Client: My target is a ubiquitin-like domain-containing protein from Rummeliibacillus, possibly just one domain of it: MNHKRVTIDFMQSGGGNYDIAISQKMTVKQLLQSLAASLHTSIDLNSVIKLPLKQKTMMPEDRFMDYSISNGELLVVYSEQDKKGES

My starting binder is a nanobody, numbered sequentially along its chain: EVQLVESGGGLVQPGGSLRLSCAASGRTDSISAMAWFRQAPGQEREFVAGIIFVDGRTLYADSVRGRFTNSRDNSKNTLYLQMNSLRAEDTAVYYCAAALVAIYPLYNNPKADWYWGQGTLVTVSS

The two are predicted to dock like this:
């Protein structure tokens, strides 16, 4: 199934959590662009997404389909500034 | 980009029926939700019916529940709105909308990030 229901978490930058539905064919950057528009807020489009349950990190150009995303997956967003604290 | 083209609007008598179609093209495989909105003269755009693809269920505005049926043809990226028992208050421009990301519970909000069609006019008059 191409679509997944996931939780996206902006707590690293002081934001909130959102329950969302996405297409796995999207890139990280495309997801963040759509979220910024829908939430009427600014989001760093060079952010990465960490998948704590899979212990993987997605770069802006990565597609969710390449990471075997599950329904209920947690997506943790780390901006450019947050990246220096995570390695 | 996503492009949406509505069709099927027209003039119909009260109690009549119409079927609206919305054909999606472009990045259709990235769409997570589609919906119908409408706007009567002097009114704000209001939600009519919508579907989040992962859920498979349709949400309806109370004013149309039981009279309108939303359906989707996955193979043609087409959304349909079957409108039965039409009333004068259903007169409006009907817009098809698509979202790449559906945010719960904001998917029925006309101010969310929707791609919009051009609209199709439905007039219900005797």

How does it sit?

Consultant: All structures here are computed, as is every verdict on whether binding rises, falls or holds; none is measured. The binder's CDR3 runs along a target strand, with Ala102 and Tyr104 making backbone hydrogen bonds to the target's Ala21 and Asp19. Binder Val101 and Ile103 lie on a hydrophobic patch between that strand and a helix. CDR1 and CDR2 cover the target's N-terminal residues, with salt bridges from binder Asp29 to target Lys25 and binder Asp55 to target Arg5.

Client: Compare each design with the running best, initially this one. Binder Ser32 hydrogen-bonds to the backbone of target Ala21 and Ser23. Briefly: S32G and binding?

Consultant: It is predicted to impair it greatly. Glycine only grazes target His3, and CDR3 loses contacts with target Leu35 and Tyr18. Removing the hydroxyl and adding flexibility probably loosens CDR1's hold.

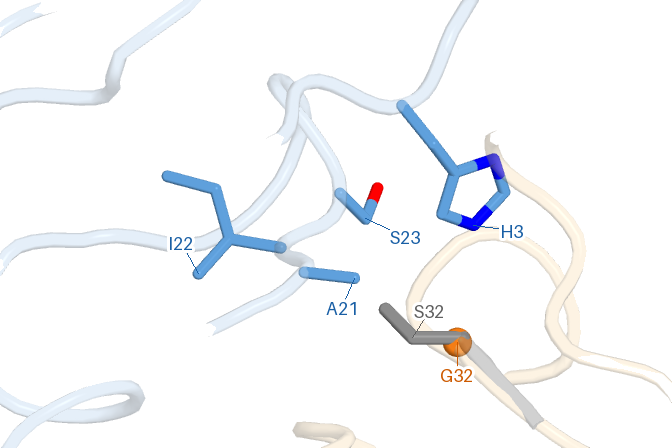
S32G beside target His3, Ala21, Ile22 and Ser23, with the old side chain gray, the new orange and target residues blue. Dashes in these pictures mark polar contacts in a single prediction; the description keeps to bonds found in a majority of the models.

Client: I only have budget for improvements. Does V54N/I103G qualify? Binder Val54 touches target His3 and Lys4; Ile103 touches target Tyr18, Ile20, Leu35 and Leu39.

Consultant: It doesn't; predicted binding falls sharply, and no reliable placement emerges. Glycine probably leaves the hydrophobic patch uncovered, but the polar asparagine may share the blame.

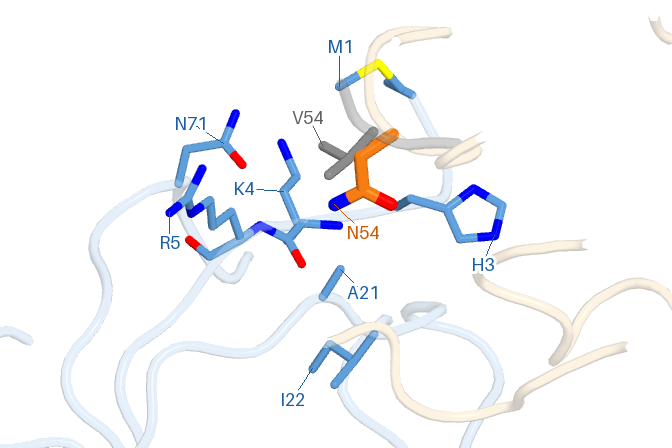
V54N laid onto the earlier pose, near target His3, Lys4 and Arg5.

Client: Which way does R27Q/V101I/I103K/K111S shift affinity? Binder Arg27 grazes target Gln30, Val101 and Ile103 cover the patch, and Lys111's backbone bonds to target His40.

Consultant: Steeply downward, by prediction, with the binding position uncertain. Burying lysine's charge among leucines is a plausible cost, though four simultaneous substitutions prevent singling it out.

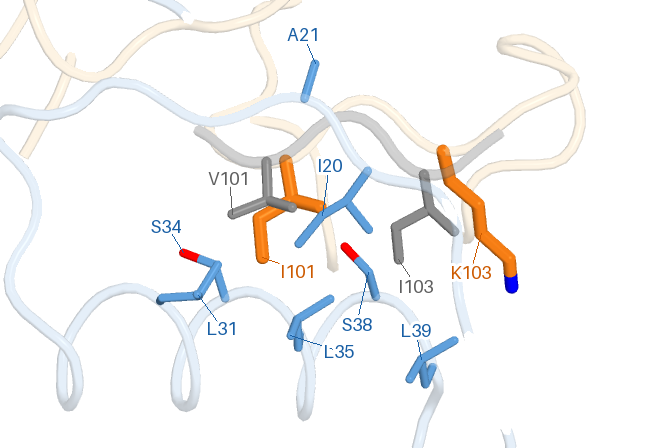
V101I/I103K laid onto the earlier pose, near target Ile20, Leu31, Leu35 and Leu39.

Client: What about S32F/Y104M? Binder Ser32 bonds to the target strand, and Tyr104 lies against target Arg5, Asp19 and Ile20.

Consultant: Modelled binding is badly impaired, and the complex has no dependable arrangement. Phenylalanine may be too bulky so close to the strand, while methionine lacks tyrosine's flat ring.

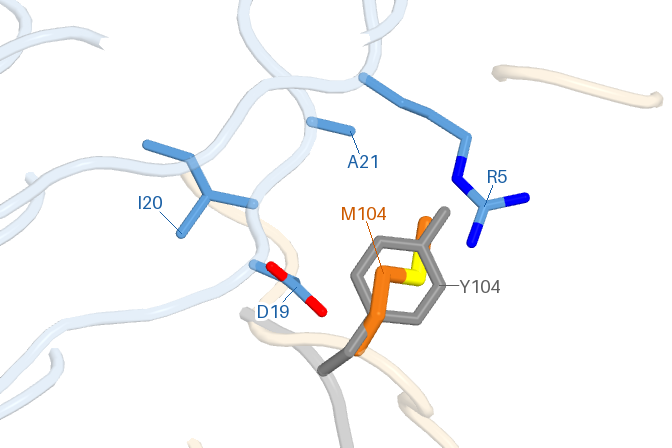
Y104M beside target Arg5, Asp19, Ile20 and Ala21.

Client: Does F53N/V54R earn a place in my budget? Both original binder residues touch target His3, and Val54 also reaches Lys4.

Consultant: It doesn't; expected binding drops heavily, without a trustworthy pose. Two nonpolar contacts are replaced, and arginine may be repelled by target Lys4 and Arg5.

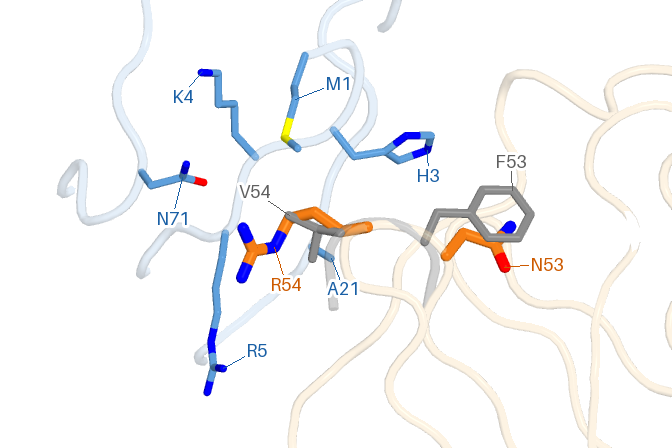
F53N/V54R near target His3, Lys4 and Arg5.

Client: Predict the direction for R27Q/Y104F. Binder Arg27 brushes target Gln30; Tyr104 covers target Arg5, Asp19 and Ile20.

Consultant: Downward; affinity likely drops a long way. Yet Gln27 still brushes Gln30, and Phe104 keeps tyrosine's contacts and adds target Ala21. Binder Ile103 loses target Tyr18, but the contacts don't explain so large a fall.

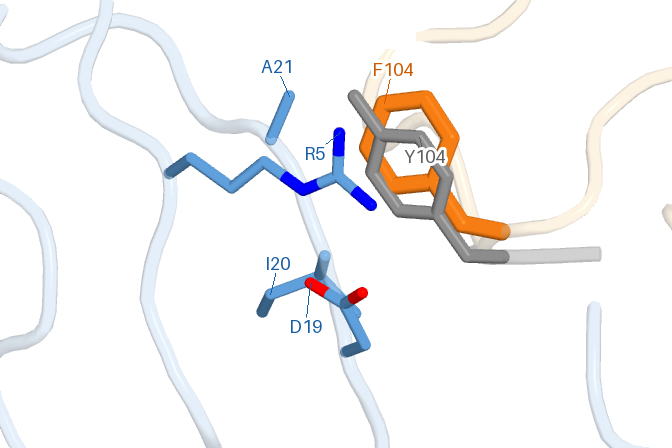
Y104F beside target Arg5, Asp19, Ile20 and Ala21.

Client: Binder Arg57 has no lasting contact with the target. Briefly: R57K?

Consultant: Essentially no predicted effect, so the start remains the running best. Lysine keeps the charge and also stays clear of the target. Binder Ile103 loses target Tyr18 here too, suggesting that contact is dispensable.

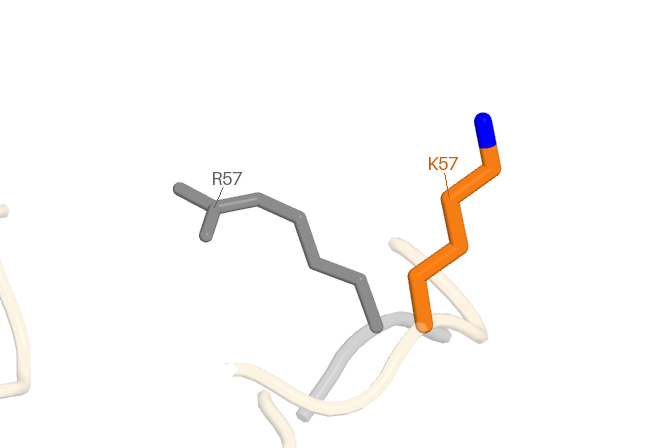
R57K, with no target residue close enough to draw.

Client: Is V54D/Y104R worth funding? Binder Val54 meets target His3 and Lys4, and Tyr104 rests against target Arg5, Asp19 and Ile20.

Consultant: No; computed binding is far weaker, and the placement is unresolved. Each new charge has a potential partner nearby, but that may not repay the lost nonpolar packing, and Arg104 could repel target Arg5.

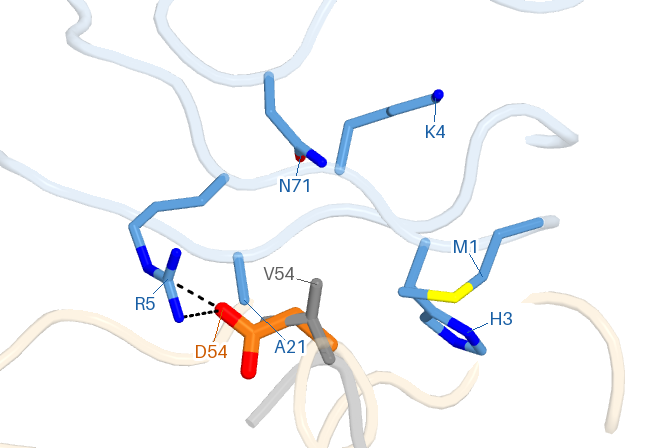
V54D near target His3, Lys4 and Arg5.

Client: Where does S30M/S32T send affinity? Binder Ser30 skims target Ser23 and Met26, while Ser32 bonds to the strand's backbone.

Consultant: In neither direction; it is likely about unchanged, so neither substitution is kept. Met30 lies against target Lys25 and Met26, and Thr32 against target His3 and Ala21 through Ser23. The added packing may just offset serine's hydrogen bonds.

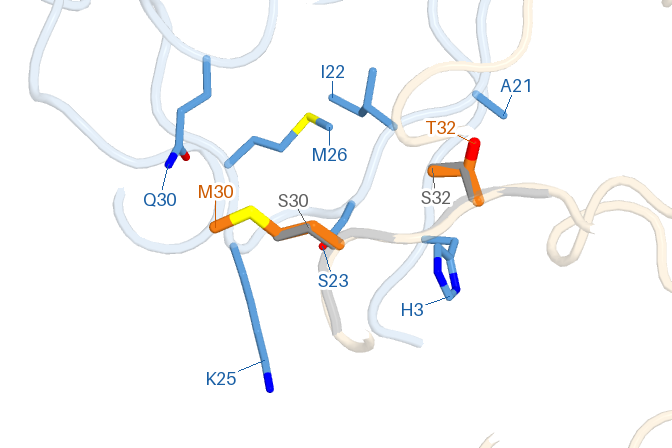
S30M/S32T near target His3, Ala21, Ser23, Lys25 and Met26.

Client: And S32T/R57K/A102V/N108D? Binder Ser32 and Ala102 bond to the target strand; Arg57 and Asn108 make no persistent contact.

Consultant: It is predicted to improve binding and becomes the running best, with all four carried forward. Thr32 touches target His3 and Ala21, Val102 keeps the backbone bond, and Lys57 and Asp108 stay clear. Binder Val54 gains target Ala21, while Ile103 loses Tyr18. Valine's preference for strands may help, but no substitution can be credited alone.

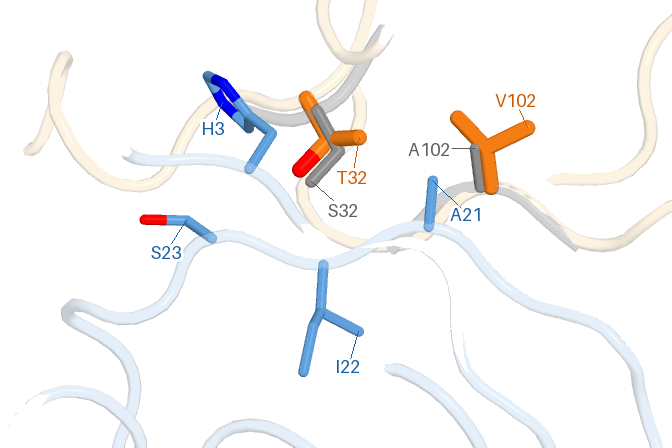
S32T/A102V beside target His3, Ala21, Ile22 and Ser23.

Client: Does D29N/T32Y/I103V/Y104D qualify for my budget? Binder Asp29 pairs with target Lys25, Thr32 touches His3 and Ala21, Ile103 covers the patch, and Tyr104 lies along the strand.

Consultant: It doesn't; predicted binding plunges, and the pose can't be trusted. Tyrosine may crowd position 32, valine reaches less far than isoleucine, and Asp104 could repel target Asp19.

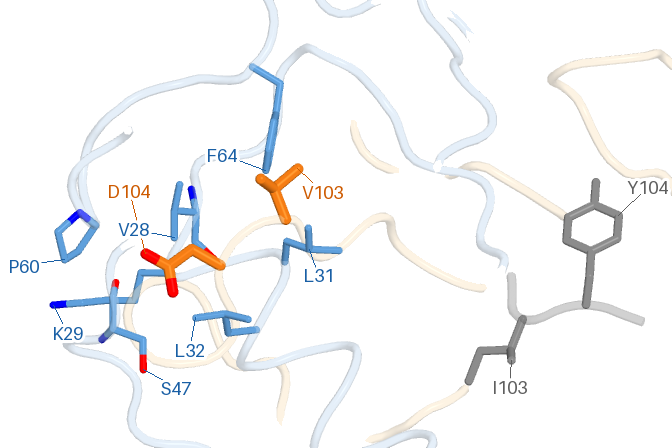
I103V/Y104D laid onto the earlier pose, with target Val28, Lys29, Leu31 and Leu32 among the residues drawn.

Client: Predict the shift for F53L/V102A/K111S/A112L. Binder Phe53 touches target His3 and Val102 bonds to Ala21; Lys111 and Ala112 both graze target Ser38.

Consultant: Downward; affinity likely drops substantially. Leu53 hardly reaches His3, Ala102 keeps the backbone bond, and Ser111 and Leu112 only brush target His40 and Ser38, respectively. Losing the ring against histidine may matter, as may undoing Val102.

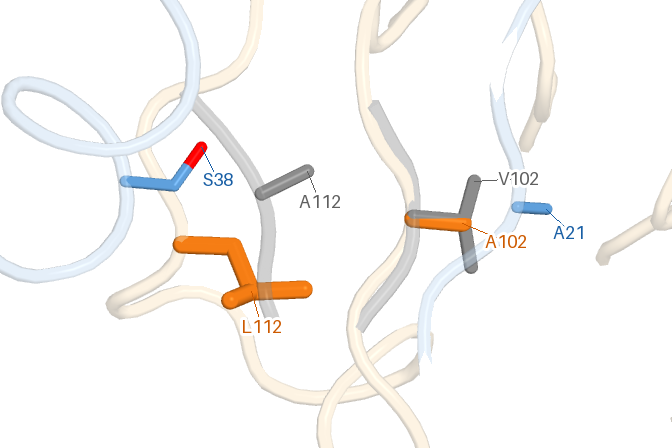
V102A/A112L beside target Ala21 and Ser38.

Client: Binder Ser30 still only skims target Ser23 and Met26. Briefly: S30L?

Consultant: It improves modelled binding and joins the running best. Leu30 settles against target Lys25 and Met26, and binder Val101 gains target Ile22, although Asp29 loses its salt bridge. Nonpolar packing probably helps. Methionine reached the same residues without a gain in its design, so leucine's shape or the surrounding substitutions may matter too.

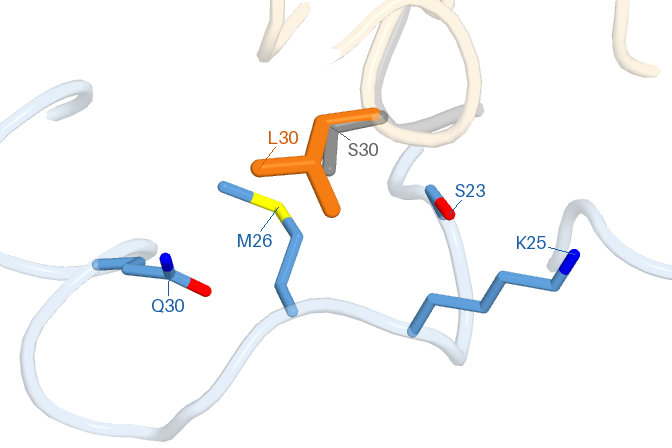
S30L near target Ser23, Lys25, Met26 and Gln30.

Client: Should I spend on V101L? Binder Val101 touches target Ile20, Ile22, Met26, Leu31 and Ser34.

Consultant: No; expected binding is flat, and valine stays. Leucine trades target Met26 for Leu35 and keeps the rest, so the patch seems to accept either aliphatic side chain.

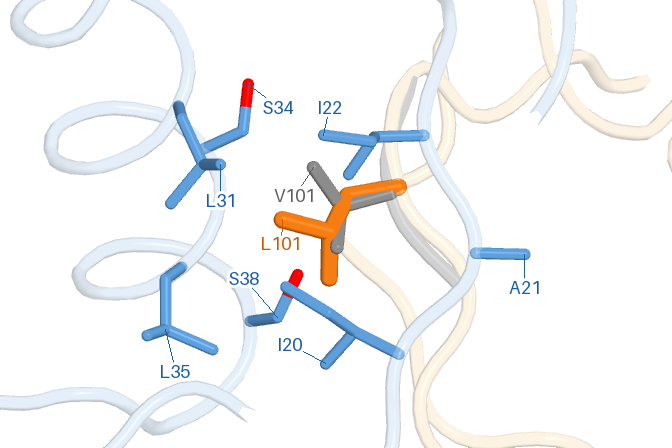
V101L among target Ile20, Ile22, Leu31, Ser34 and Leu35.

Client: Which direction for R27K, given binder Arg27's light touch on target Gln30?

Consultant: Neither; affinity likely holds, and arginine stays. Lysine keeps the charge and the glancing contact. Binder Asp29 regains its salt bridge to target Lys25 without evident benefit.

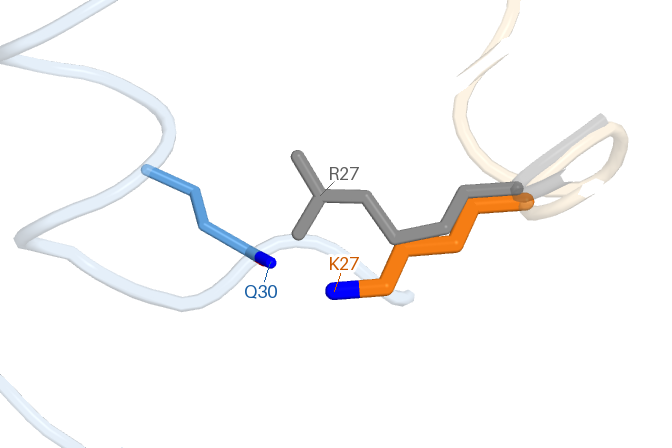
R27K beside target Gln30.

Client: What does D29E/D113S do? Binder Asp29 touches target Lys25 and bonds through its backbone to Asn2 and Ser23; Asp113 touches target Ala37 and bonds to Ser38.

Consultant: It has little predicted effect and isn't kept. Glu29 retains Ser23 and Lys25, while Ser113 merely rests against Ser38. Binder Thr32, Val54 and Val101 shuffle some contacts. The lost hydrogen bonds seem to contribute little.

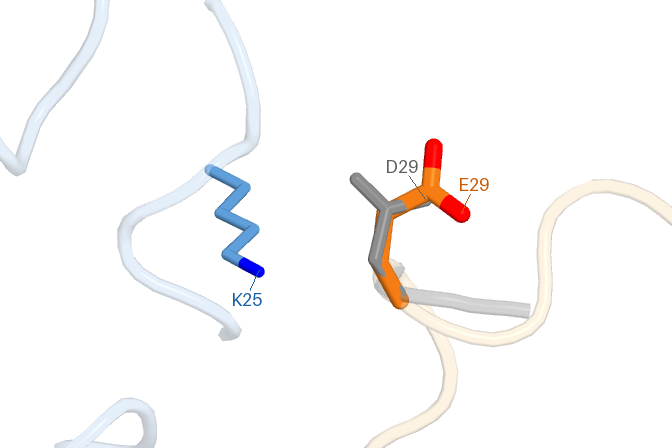
D29E beside target Lys25.

Client: Does A33G/P105S merit the expense? Neither binder Ala33 nor Pro105 touches the target consistently.

Consultant: It does; predicted binding goes up, and both enter the running best. Neither new residue makes steady contact. However, binder Thr32 gains target Ile22 and Ser23, and Ile103 regains Tyr18, while Val54 loses Ala21 and Val101 loses Ile22. Extra backbone freedom may let the loops settle better, though either substitution could be responsible.

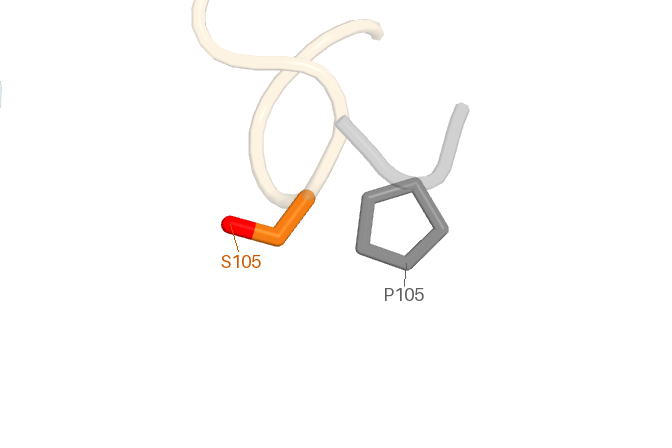
P105S, with no target residue close enough to draw.

Client: Predict the direction for R27Q/F53S/V101W/K111Q. Binder Arg27 now has no regular contact, Phe53 touches target His3, Val101 sits in the patch, and Lys111's backbone bonds to target His40.

Consultant: Downward; affinity likely drops severely, and no convincing complex forms. Tryptophan may overfill a space that takes valine or leucine, and serine removes the ring beside His3, but their effects can't be separated.

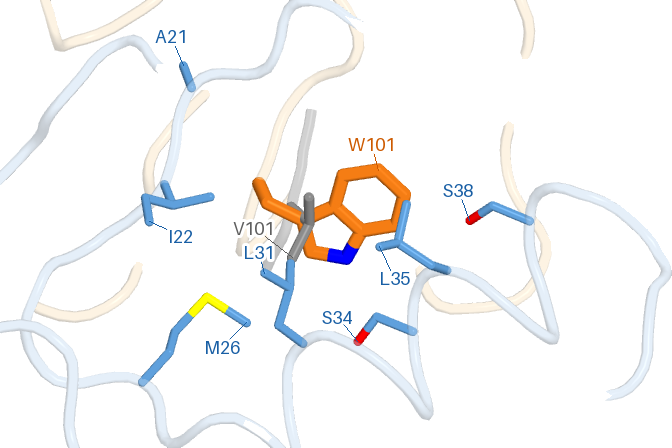
V101W among target Ile22, Met26, Leu31, Ser34 and Leu35.

Client: Which design is best overall?

Consultant: The one carrying S30L/S32T/A33G/R57K/A102V/P105S/N108D, predicted to bind far better than the start, with a confidently modelled interface: EVQLVESGGGLVQPGGSLRLSCAASGRTDLITGMAWFRQAPGQEREFVAGIIFVDGKTLYADSVRGRFTNSRDNSKNTLYLQMNSLRAEDTAVYYCAAALVVIYSLYDNPKADWYWGQGTLVTVSS

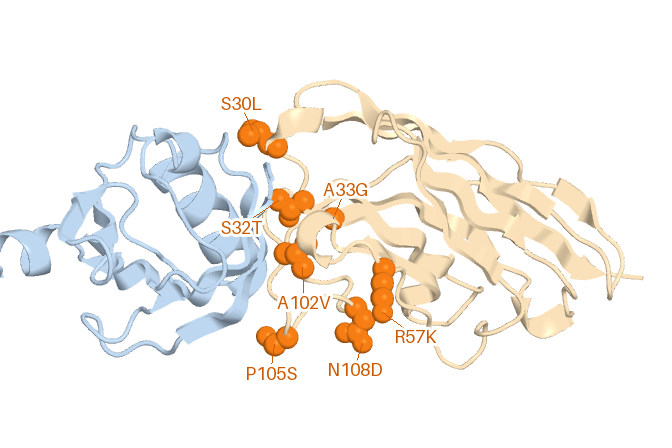
The final complex, with the target pale blue, the binder pale orange and side chains that differ from the start as orange spheres.

Client: So what does this target want from a binder?

Consultant: The predictions favor a CDR3 that pairs with the target strand at Asp19 and Ala21 and covers the patch around target Ile20, Leu31, Leu35 and Leu39. In the binder, that means valine or leucine at 101, valine at 102, isoleucine at 103 and tyrosine at 104. CDR1 does best with leucine at 30 against target Lys25 and Met26, and a small hydroxyl-bearing residue at 32. Binder Phe53 and Val54 are worth keeping against target His3. Gly33 and Ser105 help as a pair, apparently indirectly, while conservative changes at 27, 29 and 57 look tolerated.

The predictions argue against glycine at 32. They also disfavor aromatics at 32 or 101, polar residues at 53 or 54, and shrinking or charging 103 or 104, although those warnings all come from combined substitutions.